# Mutating a nanobody against a GST N-terminal domain

The surface this nanobody covers runs from the end of a target helix through the loop that follows, and across to a nearby β-strand. The target is a GST N-terminal domain-containing protein, possibly just one domain of it. Structures and effects on binding all come from prediction, and none is measured.

Target: MLELYHFESCPYCQKVRNKLEELDVSYVSHPSLQGSRNRERAKKLTAEVQFPLLVDTDRNVVMIESDDICKYLEEHYGKRKS

Starting nanobody: QVQLVESGGGLVQAGGSLRLSCAASGFTGDILRMAWYRQAPGKEREWVAAIVVKNGETRYADSVKGRFTISRDNAKNTVYLQMNSLKPEDTAVYYCNVLGRESSRYSYLYWGQGTQVTVSA

In silico complex, binder last:
């Protein structure tokens, strides 16, 4: 299951949301505005609290950096016929 | 090959103490954060405590604050959970959880197999 910690006004988060839409990938959205419970949840998962934060529970991956996240999504969830 | 080996679980009377250990080996990159979770029968797994390797910051769930202490030994890549003033509601399988760097681009969560802690009334 993909989980995205993000917030609407974050342009780097928008880059990742656009990639997920392009790839037709479903994910759990965790809106993570300052002071939110989801921001506190993110702190439990990682050493650095930075957004966007992607969690892939099927692969046990935790990532920051929107460009790296987009490359990861393309590599592992890219569209293909099989 | 990354391995997490948990130890120190067991049966203890209420008010007693246990010390859990988790030895981490096989990491080729940095360990970033070490943590403990627990899961009681019929409940979701819950976060208990964490320690950030870089700066030593510790965090605790409200239910264990003041009773549990997380610590680590850098030389051994080992994390500990000192559990004092144990209560029956602390009964659970306790899991070690480590965030390690896999590459410059992402980090990976590793889970131990769990160790049973049973606190009798």
């Amino acid at each position: 299951m993909l989980e995205l910690y993000h917030f609407e006004s974050c342009p780097y988060c928008q880059k990742v949301r656009n990639k997920l839409e392009e790839l037709d990938v479903s994910y759990v959205s965790h809106p993570s505005l300052q002071g939110s419970r989801n921001r506190e949840r993110a702190k439990k998962l990682t050493a650095e609290v930075q957004f966007p934060l992607l969690v892939d529970t099927d692969r046990n991956v935790v990532m920051i950096e929107s460009d790296d996240i987009c490359k990861y999504l393309e590599e592992h969830y890219g569209k293909r016929k099989s | 090959q990354v391995q997490l080996v948990e130890s120190g679980g067991g049966l203890v009377q209420a008010g007693g103490s246990l010390r859990l250990s988790c030895a981490a080996s096989g990491f080729t990159g940095d360990i970033l954060r070490m943590a403990w979770y627990r899961q009681a029968p019929g409940k979701e797994r819950e976060w208990v405590a964490a320690i950030v390797v870089k700066n030593g910051e510790t965090r605790y769930a409200d239910s264990v604050k003041g009773r549990f202490t997380i610590s680590r030994d850098n030389a051994k890549n080992t994390v500990y959970l000192q559990m004092n003033s144990l209560k029956p509601e602390d009964t659970a399988v306790y899991y070690c959880n480590v965030l390690g760097r896999e590459s410059s681009r992402y980090s990976y969560l590793y889970w131990g197999q769990g160790t049973q802690v049973t606190v009798s009334a």

Numbering is sequential along each chain, with no antibody scheme. Initially, the binder's CDR3 lies along target Asn60 to Met63, while its Arg33, Trp47 and Val52 meet the stretch from target Lys44 to Ala47. Each variant is built on the running best and compared with it.

## R33Q

Binder Arg33, in CDR1, hydrogen-bonds to the backbone of target Lys44 and Leu45 and rests against Leu45. Putting glutamine here is predicted to weaken binding, so Arg33 stays. The model cannot place this variant reliably. In this setting, the shorter, neutral side chain may be a poorer partner for the helix end.

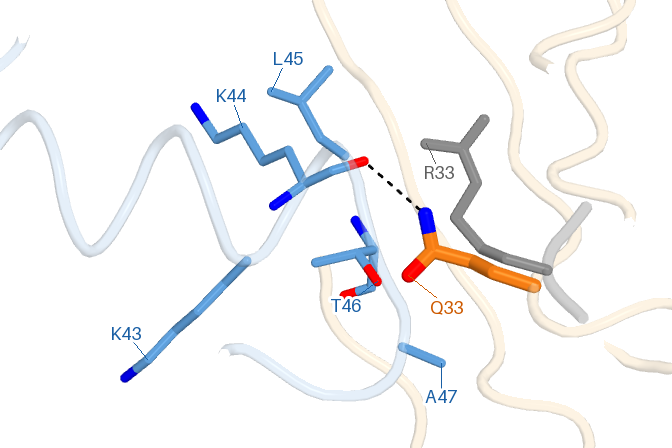
R33Q beside target Lys44 to Ala47, with the old side chain gray, the new one orange and target residues blue. Here and below, any dashes link polar atoms that lie close in one sampled model; the text goes by what most predictions agree on, which may be fewer bonds.

## R59L

Binder Arg59, in CDR2, only grazes target Lys43. With leucine, the prediction is a worse binder, and the mutation is dropped. No dependable pose emerges, and so light a contact does not explain the loss.

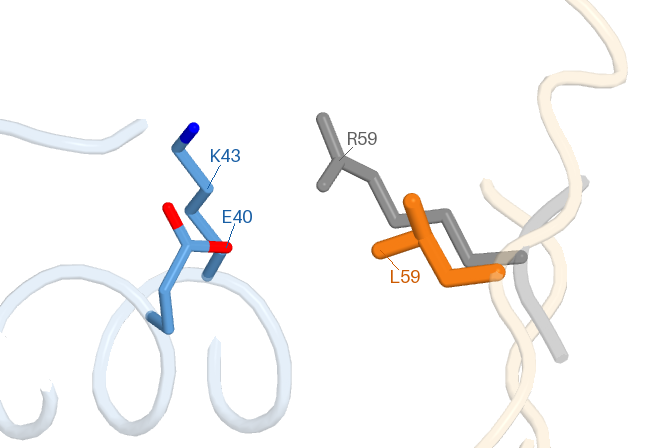
R59L near target Glu40 and Lys43.

## L32Y, L99V, S107D and L109G

Binder Leu32 brushes target Ala47, and Leu99 sits against Thr46 and Val62. Ser107 and Leu109 make backbone hydrogen bonds with target Val62 and Asn60, respectively. The running best is predicted to bind far better than this variant, which has no trustworthy pose. Lost hydrophobic bulk and a flexible glycine could loosen the strand pairing, but no mutation can be singled out.

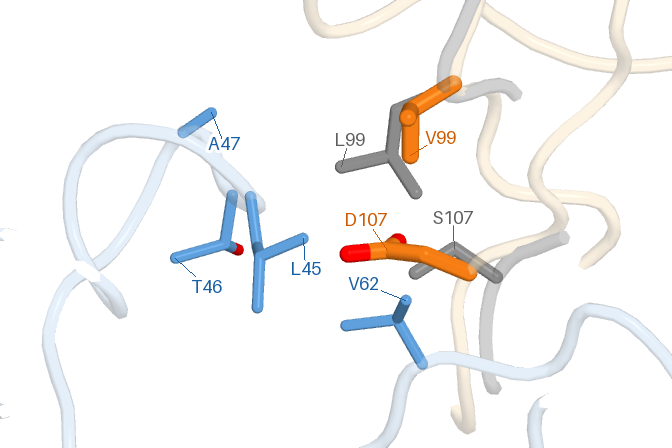
S107D and L99V laid onto the earlier pose, near target Thr46 and Val62.

## L99Y

Binder Leu99, in CDR3, bridges target Thr46 and Val62. With tyrosine there, predicted engagement wanes sharply, so leucine stays. The placement is uncertain, but a large aromatic ring may not fit between the target's loop and strand.

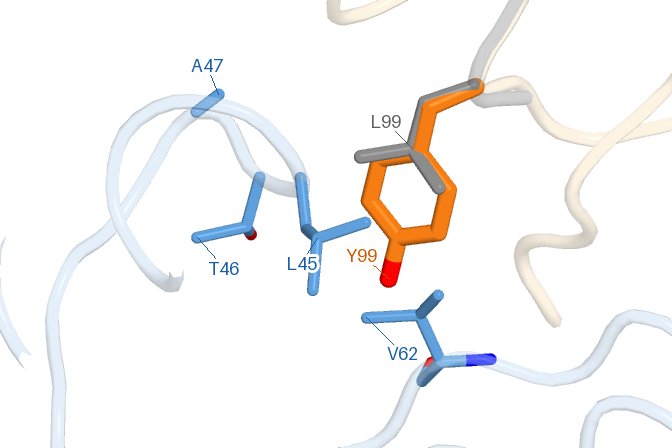
L99Y laid onto the earlier pose, near target Thr46 and Val62.

## L99I, R105Y, Y108V and L109F

In CDR3, Leu99 contacts target Thr46 and Val62, Arg105 skims Met63 and Asp68, Tyr108 covers Asn60 and Val61, and Leu109 meets Asn60 and Val62. The model reports impaired binding, and the set is discarded. With several side chains reshaped and no reliable pose, the cause stays open.

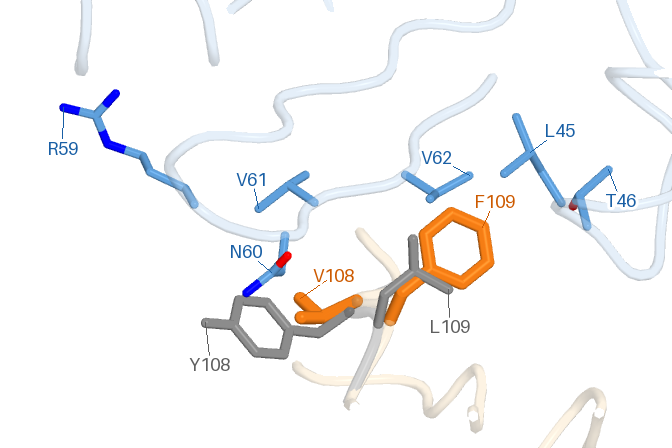
L109F and Y108V laid onto the earlier pose, near target Asn60, Val61 and Val62.

## R105S

Binder Arg105 makes only glancing contact with target Met63 and Asp68. Serine here is predicted to strengthen binding greatly, and this variant becomes the running best.

Ser105 makes a backbone-to-backbone hydrogen bond with target Ile64, nestles against Ile64, Glu65 and Asp68, and hydrogen-bonds to Asp68. Its small size probably lets the backbones approach, extending the pairing while its hydroxyl serves the carboxylate.

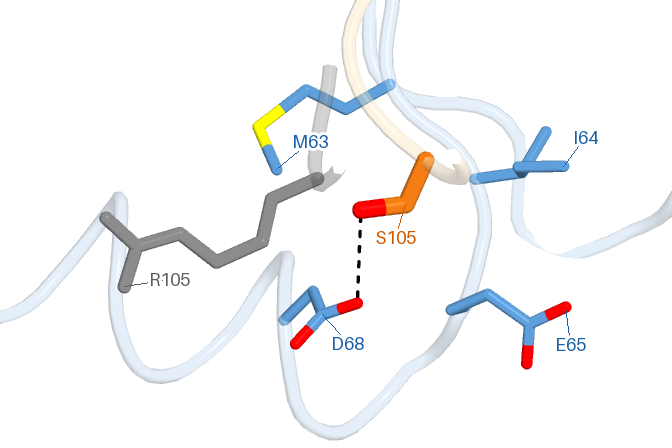
R105S beside target Ile64, Glu65 and Asp68.

## S107L

Binder Ser107 pairs backbone to backbone with target Val62. Leucine gives a much worse binder in the prediction and is not kept. No credible pose results. Leucine retains the same backbone groups, so the old contact does not explain the drop.

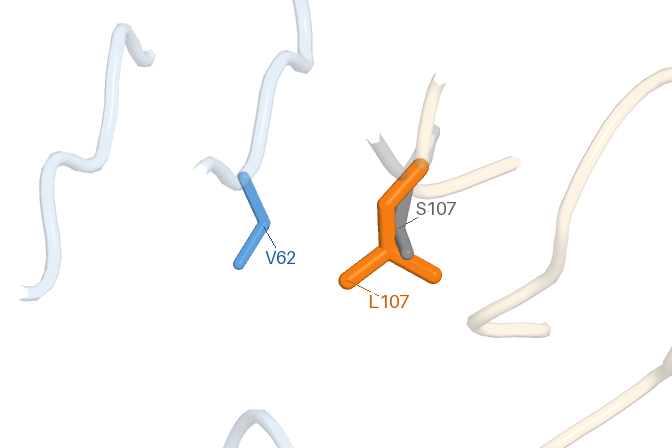
S107L laid onto the earlier pose, beside target Val62.

## S105L

Binder Ser105 hydrogen-bonds to target Ile64 and Asp68 and touches Glu65. Between it and leucine, the model strongly favors the running best. Leu105 only leans on Asp68, although binder Tyr37 gains a hydrogen bond to the target's Lys44 backbone. Leucine has no hydroxyl and seems to hold the backbone away from Ile64.

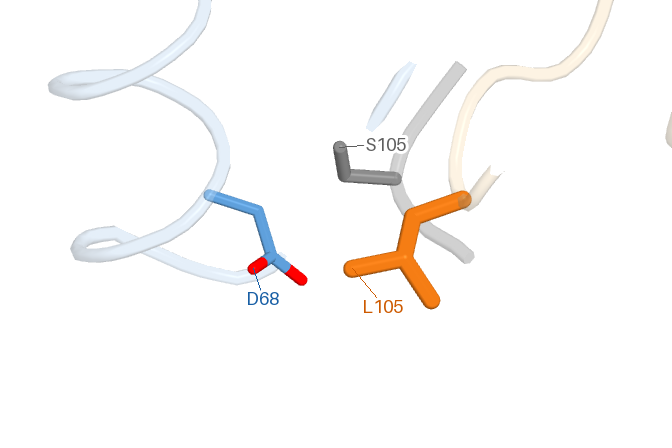
S105L beside target Asp68, with the old binder laid onto the new pose.

## R33Q, S107L, Y108I and L109M

Binder Arg33 bonds to the backbone of target Lys44 and Leu45, while Ser107, Tyr108 and Leu109 line the strand at Val62 and Asn60. Predicted engagement intensifies, and all four mutations carry forward.

Gln33 hydrogen-bonds to the backbone of target Leu45 and Ala47 and contacts Thr46. Leu107 and Met109 keep the backbone pairing and add packing on Val62 and Asn60, respectively, while Ile108 hardly reaches Asn60. Binder Leu32 now touches target Glu48, and Arg101 forms a salt bridge with it. R33Q and S107L each fared badly alone, so context apparently matters, and no single mutation earns the credit.

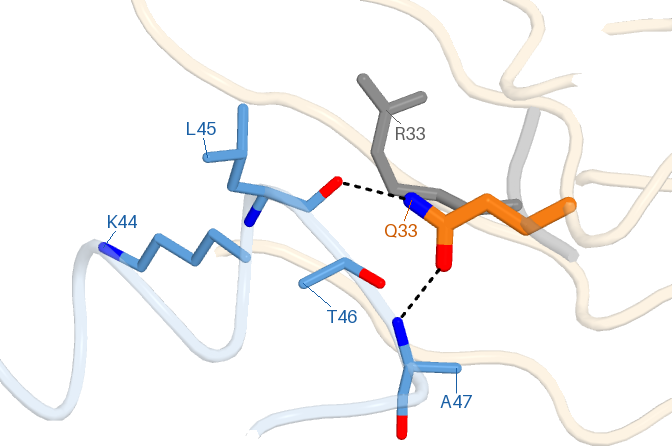
R33Q beside target Lys44, Leu45, Thr46 and Ala47.

## Q33L, R101P, L107S and I108L

Binder Gln33 holds the target's loop backbone, Arg101 pairs with Glu48, Leu107 lies on Val62, and Ile108 brushes Asn60. The model finds binding severely impaired, and the running best stands. The pose is unresolved. Leucine lacks glutamine's amide and proline cannot make the salt bridge, though neither effect is isolated.

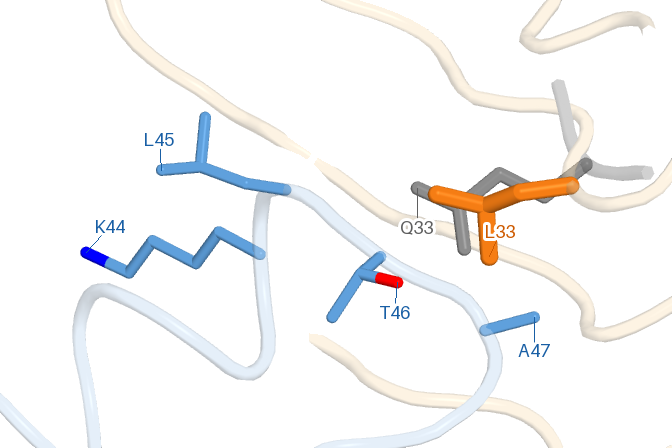
Q33L beside target Leu45, Thr46 and Ala47.

## S105I

Binder Ser105 still bonds to target Ile64 and Asp68. Isoleucine is predicted to weaken binding greatly and is rejected. Ile105 merely touches Asp68, and new packing of binder Ile108 on target Asn60 and Val61 does not compensate. Branching close to the backbone probably obstructs the approach to Ile64.

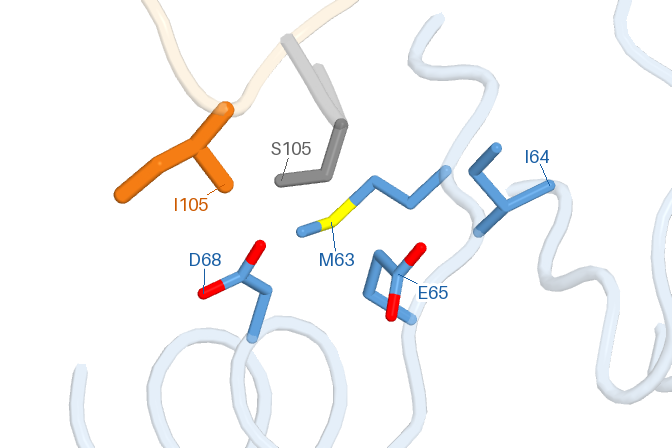
S105I near target Ile64, Glu65 and Asp68.

## R59K, S105A, Y106D and I108A

In the running best, Arg59 hydrogen-bonds to the target's Lys43 backbone, Ser105 bonds to Ile64 and Asp68, Tyr106 covers Val61, Met63 and Tyr72, and Ile108 grazes Asn60. The predicted result is a far worse binder with no settled pose, so none is kept. Losing the serine hydroxyl and putting a charge on a hydrophobic patch are both plausible causes.

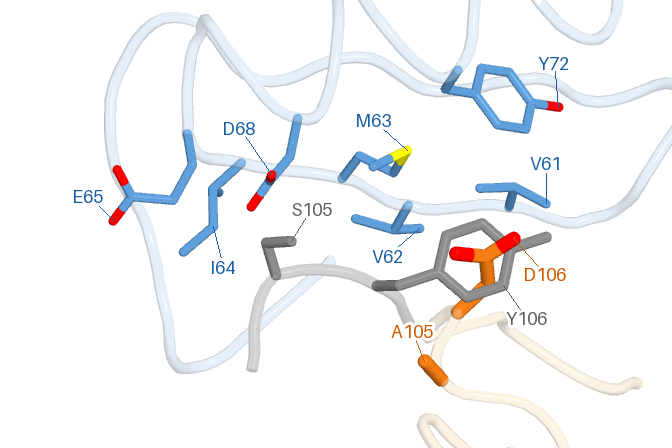
S105A and Y106D laid onto the earlier pose, near target Val61, Met63, Asp68 and Tyr72.

## Q33S

Binder Gln33 hydrogen-bonds to the backbone of target Leu45 and Ala47. Against serine, the running best is the better predicted binder by a wide margin. The variant cannot be placed with confidence. Serine is polar too, but probably too short to span those backbone groups.

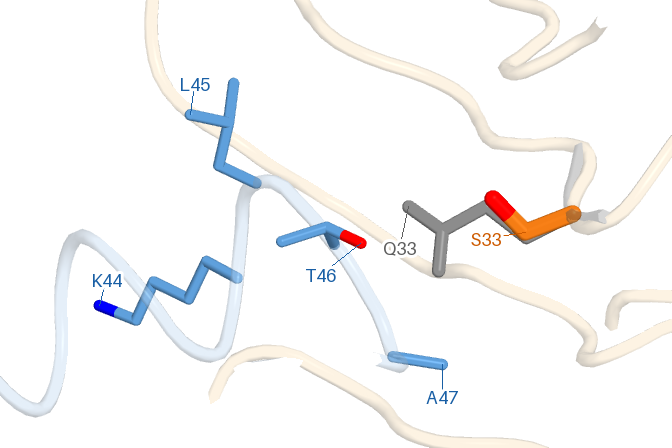
Q33S laid onto the earlier pose, near target Leu45 and Ala47.

## Y106M

Binder Tyr106 rests on target Val61, Met63 and Tyr72. With methionine, modelled engagement increases, making this the running best.

Met106 covers the same residues, and its flexible chain may fit them more comfortably. Binder Trp47 gains a hydrogen bond to the target's Lys44 backbone, while Leu99 and Leu107 stop packing on target Val62. These mixed changes do not fully explain the gain.

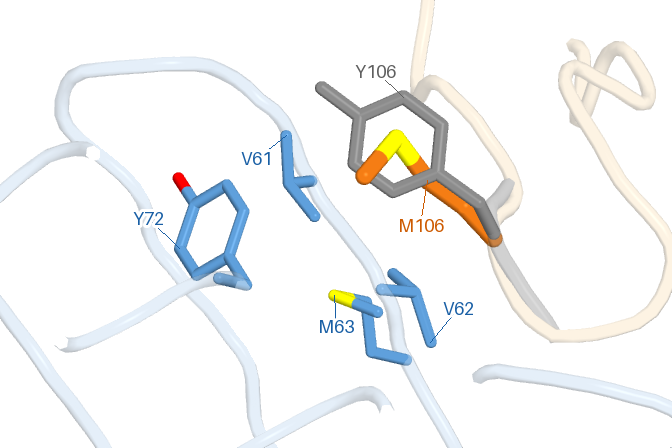
Y106M against target Val61, Met63 and Tyr72.

## S105I alongside Met106

Binder Ser105 keeps its bonds to target Ile64 and Asp68 with Met106 next door. For isoleucine, the model again reports heavily impaired binding, so serine remains. Ile105 touches target Met63 and Asp68 but makes neither hydrogen bond. Binder Met106 loses target Met63, and Trp47 loses its bond to Lys44. Restored packing on target Val62 apparently cannot make up for this.

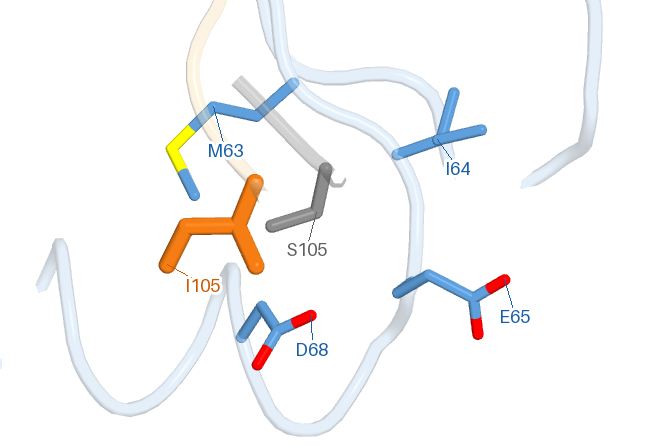
S105I near target Met63, Ile64 and Asp68.

## S105K

Binder Ser105 offers target Asp68 a neutral hydroxyl and pairs with the Ile64 backbone. Lysine is predicted to weaken binding substantially and is set aside. Lys105 does form a salt bridge with Asp68, and binder Arg59 gains one with target Glu40, but the Ile64 bond disappears. Close backbone approach seems to matter more here than complementary charge.

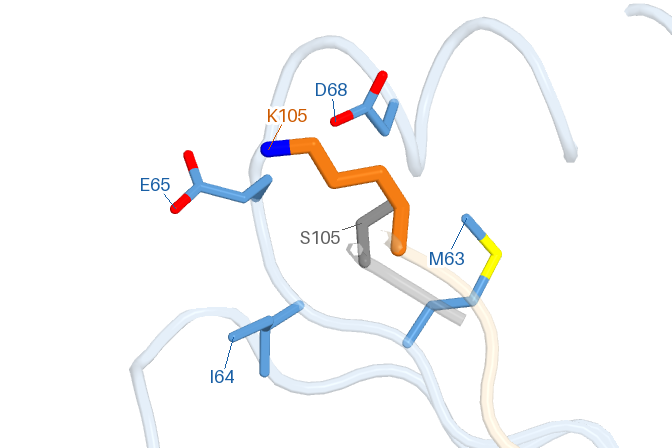
S105K near target Ile64, Glu65 and Asp68.

## S105Y

Binder Ser105 fits against target Ile64, Glu65 and Asp68. Tyrosine makes a worse predicted binder, and serine stays. Tyr105 preserves the Ile64 backbone bond and adds contact with target Met63, but loses the hydrogen bond to Asp68. Keeping the pairing may explain why it costs less than leucine, isoleucine or lysine, which suggests size is not the whole story.

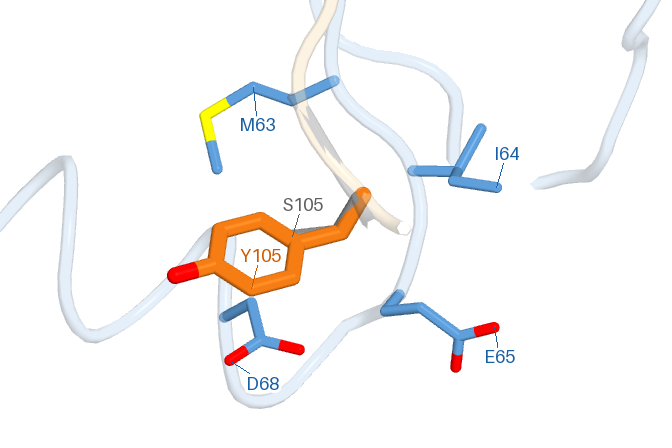
S105Y against target Met63, Ile64, Glu65 and Asp68.

## What the target wants from a binder

The best design overall carries R33Q, R105S, Y106M, S107L, Y108I and L109M. Its modelled interface is confident, and it is predicted to bind far better than the start.

Final nanobody: QVQLVESGGGLVQAGGSLRLSCAASGFTGDILQMAWYRQAPGKEREWVAAIVVKNGETRYADSVKGRFTISRDNAKNTVYLQMNSLKPEDTAVYYCNVLGRESSSMLIMYWGQGTQVTVSA

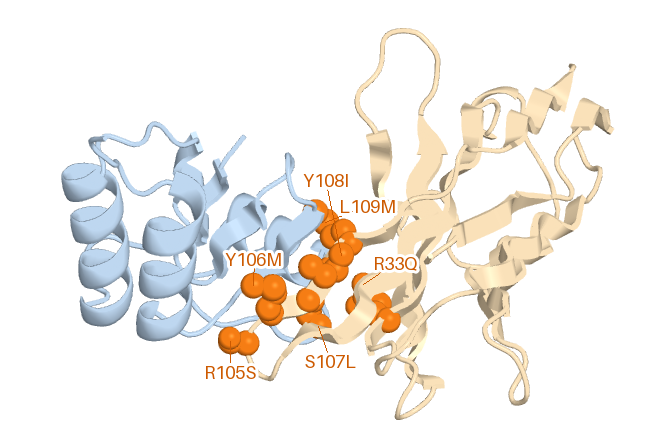
The final complex, with the target pale blue, the binder pale orange and side chains that differ from the start as orange spheres.

The predictions favor a CDR3 whose backbone pairs with target Ile64, Val62 and Asn60 through binder positions 105, 107 and 109. Position 105 does best with serine, which also hydrogen-bonds to target Asp68. Position 106 suits a flexible hydrophobic side chain over target Val61, Met63 and Tyr72. Leu107, Ile108 and Met109 are supported only as a group with Gln33.

Around the target's helix end and loop, the favored design uses Gln33, Trp47 and Arg59 to hydrogen-bond to backbone, Leu99 to cover Thr46, and Arg101 to pair with Glu48. The predictions argue against larger replacements for Ser105, tyrosine at 99, serine at 33 and leucine at 59, and against trading the Ile64 backbone bond for a salt bridge.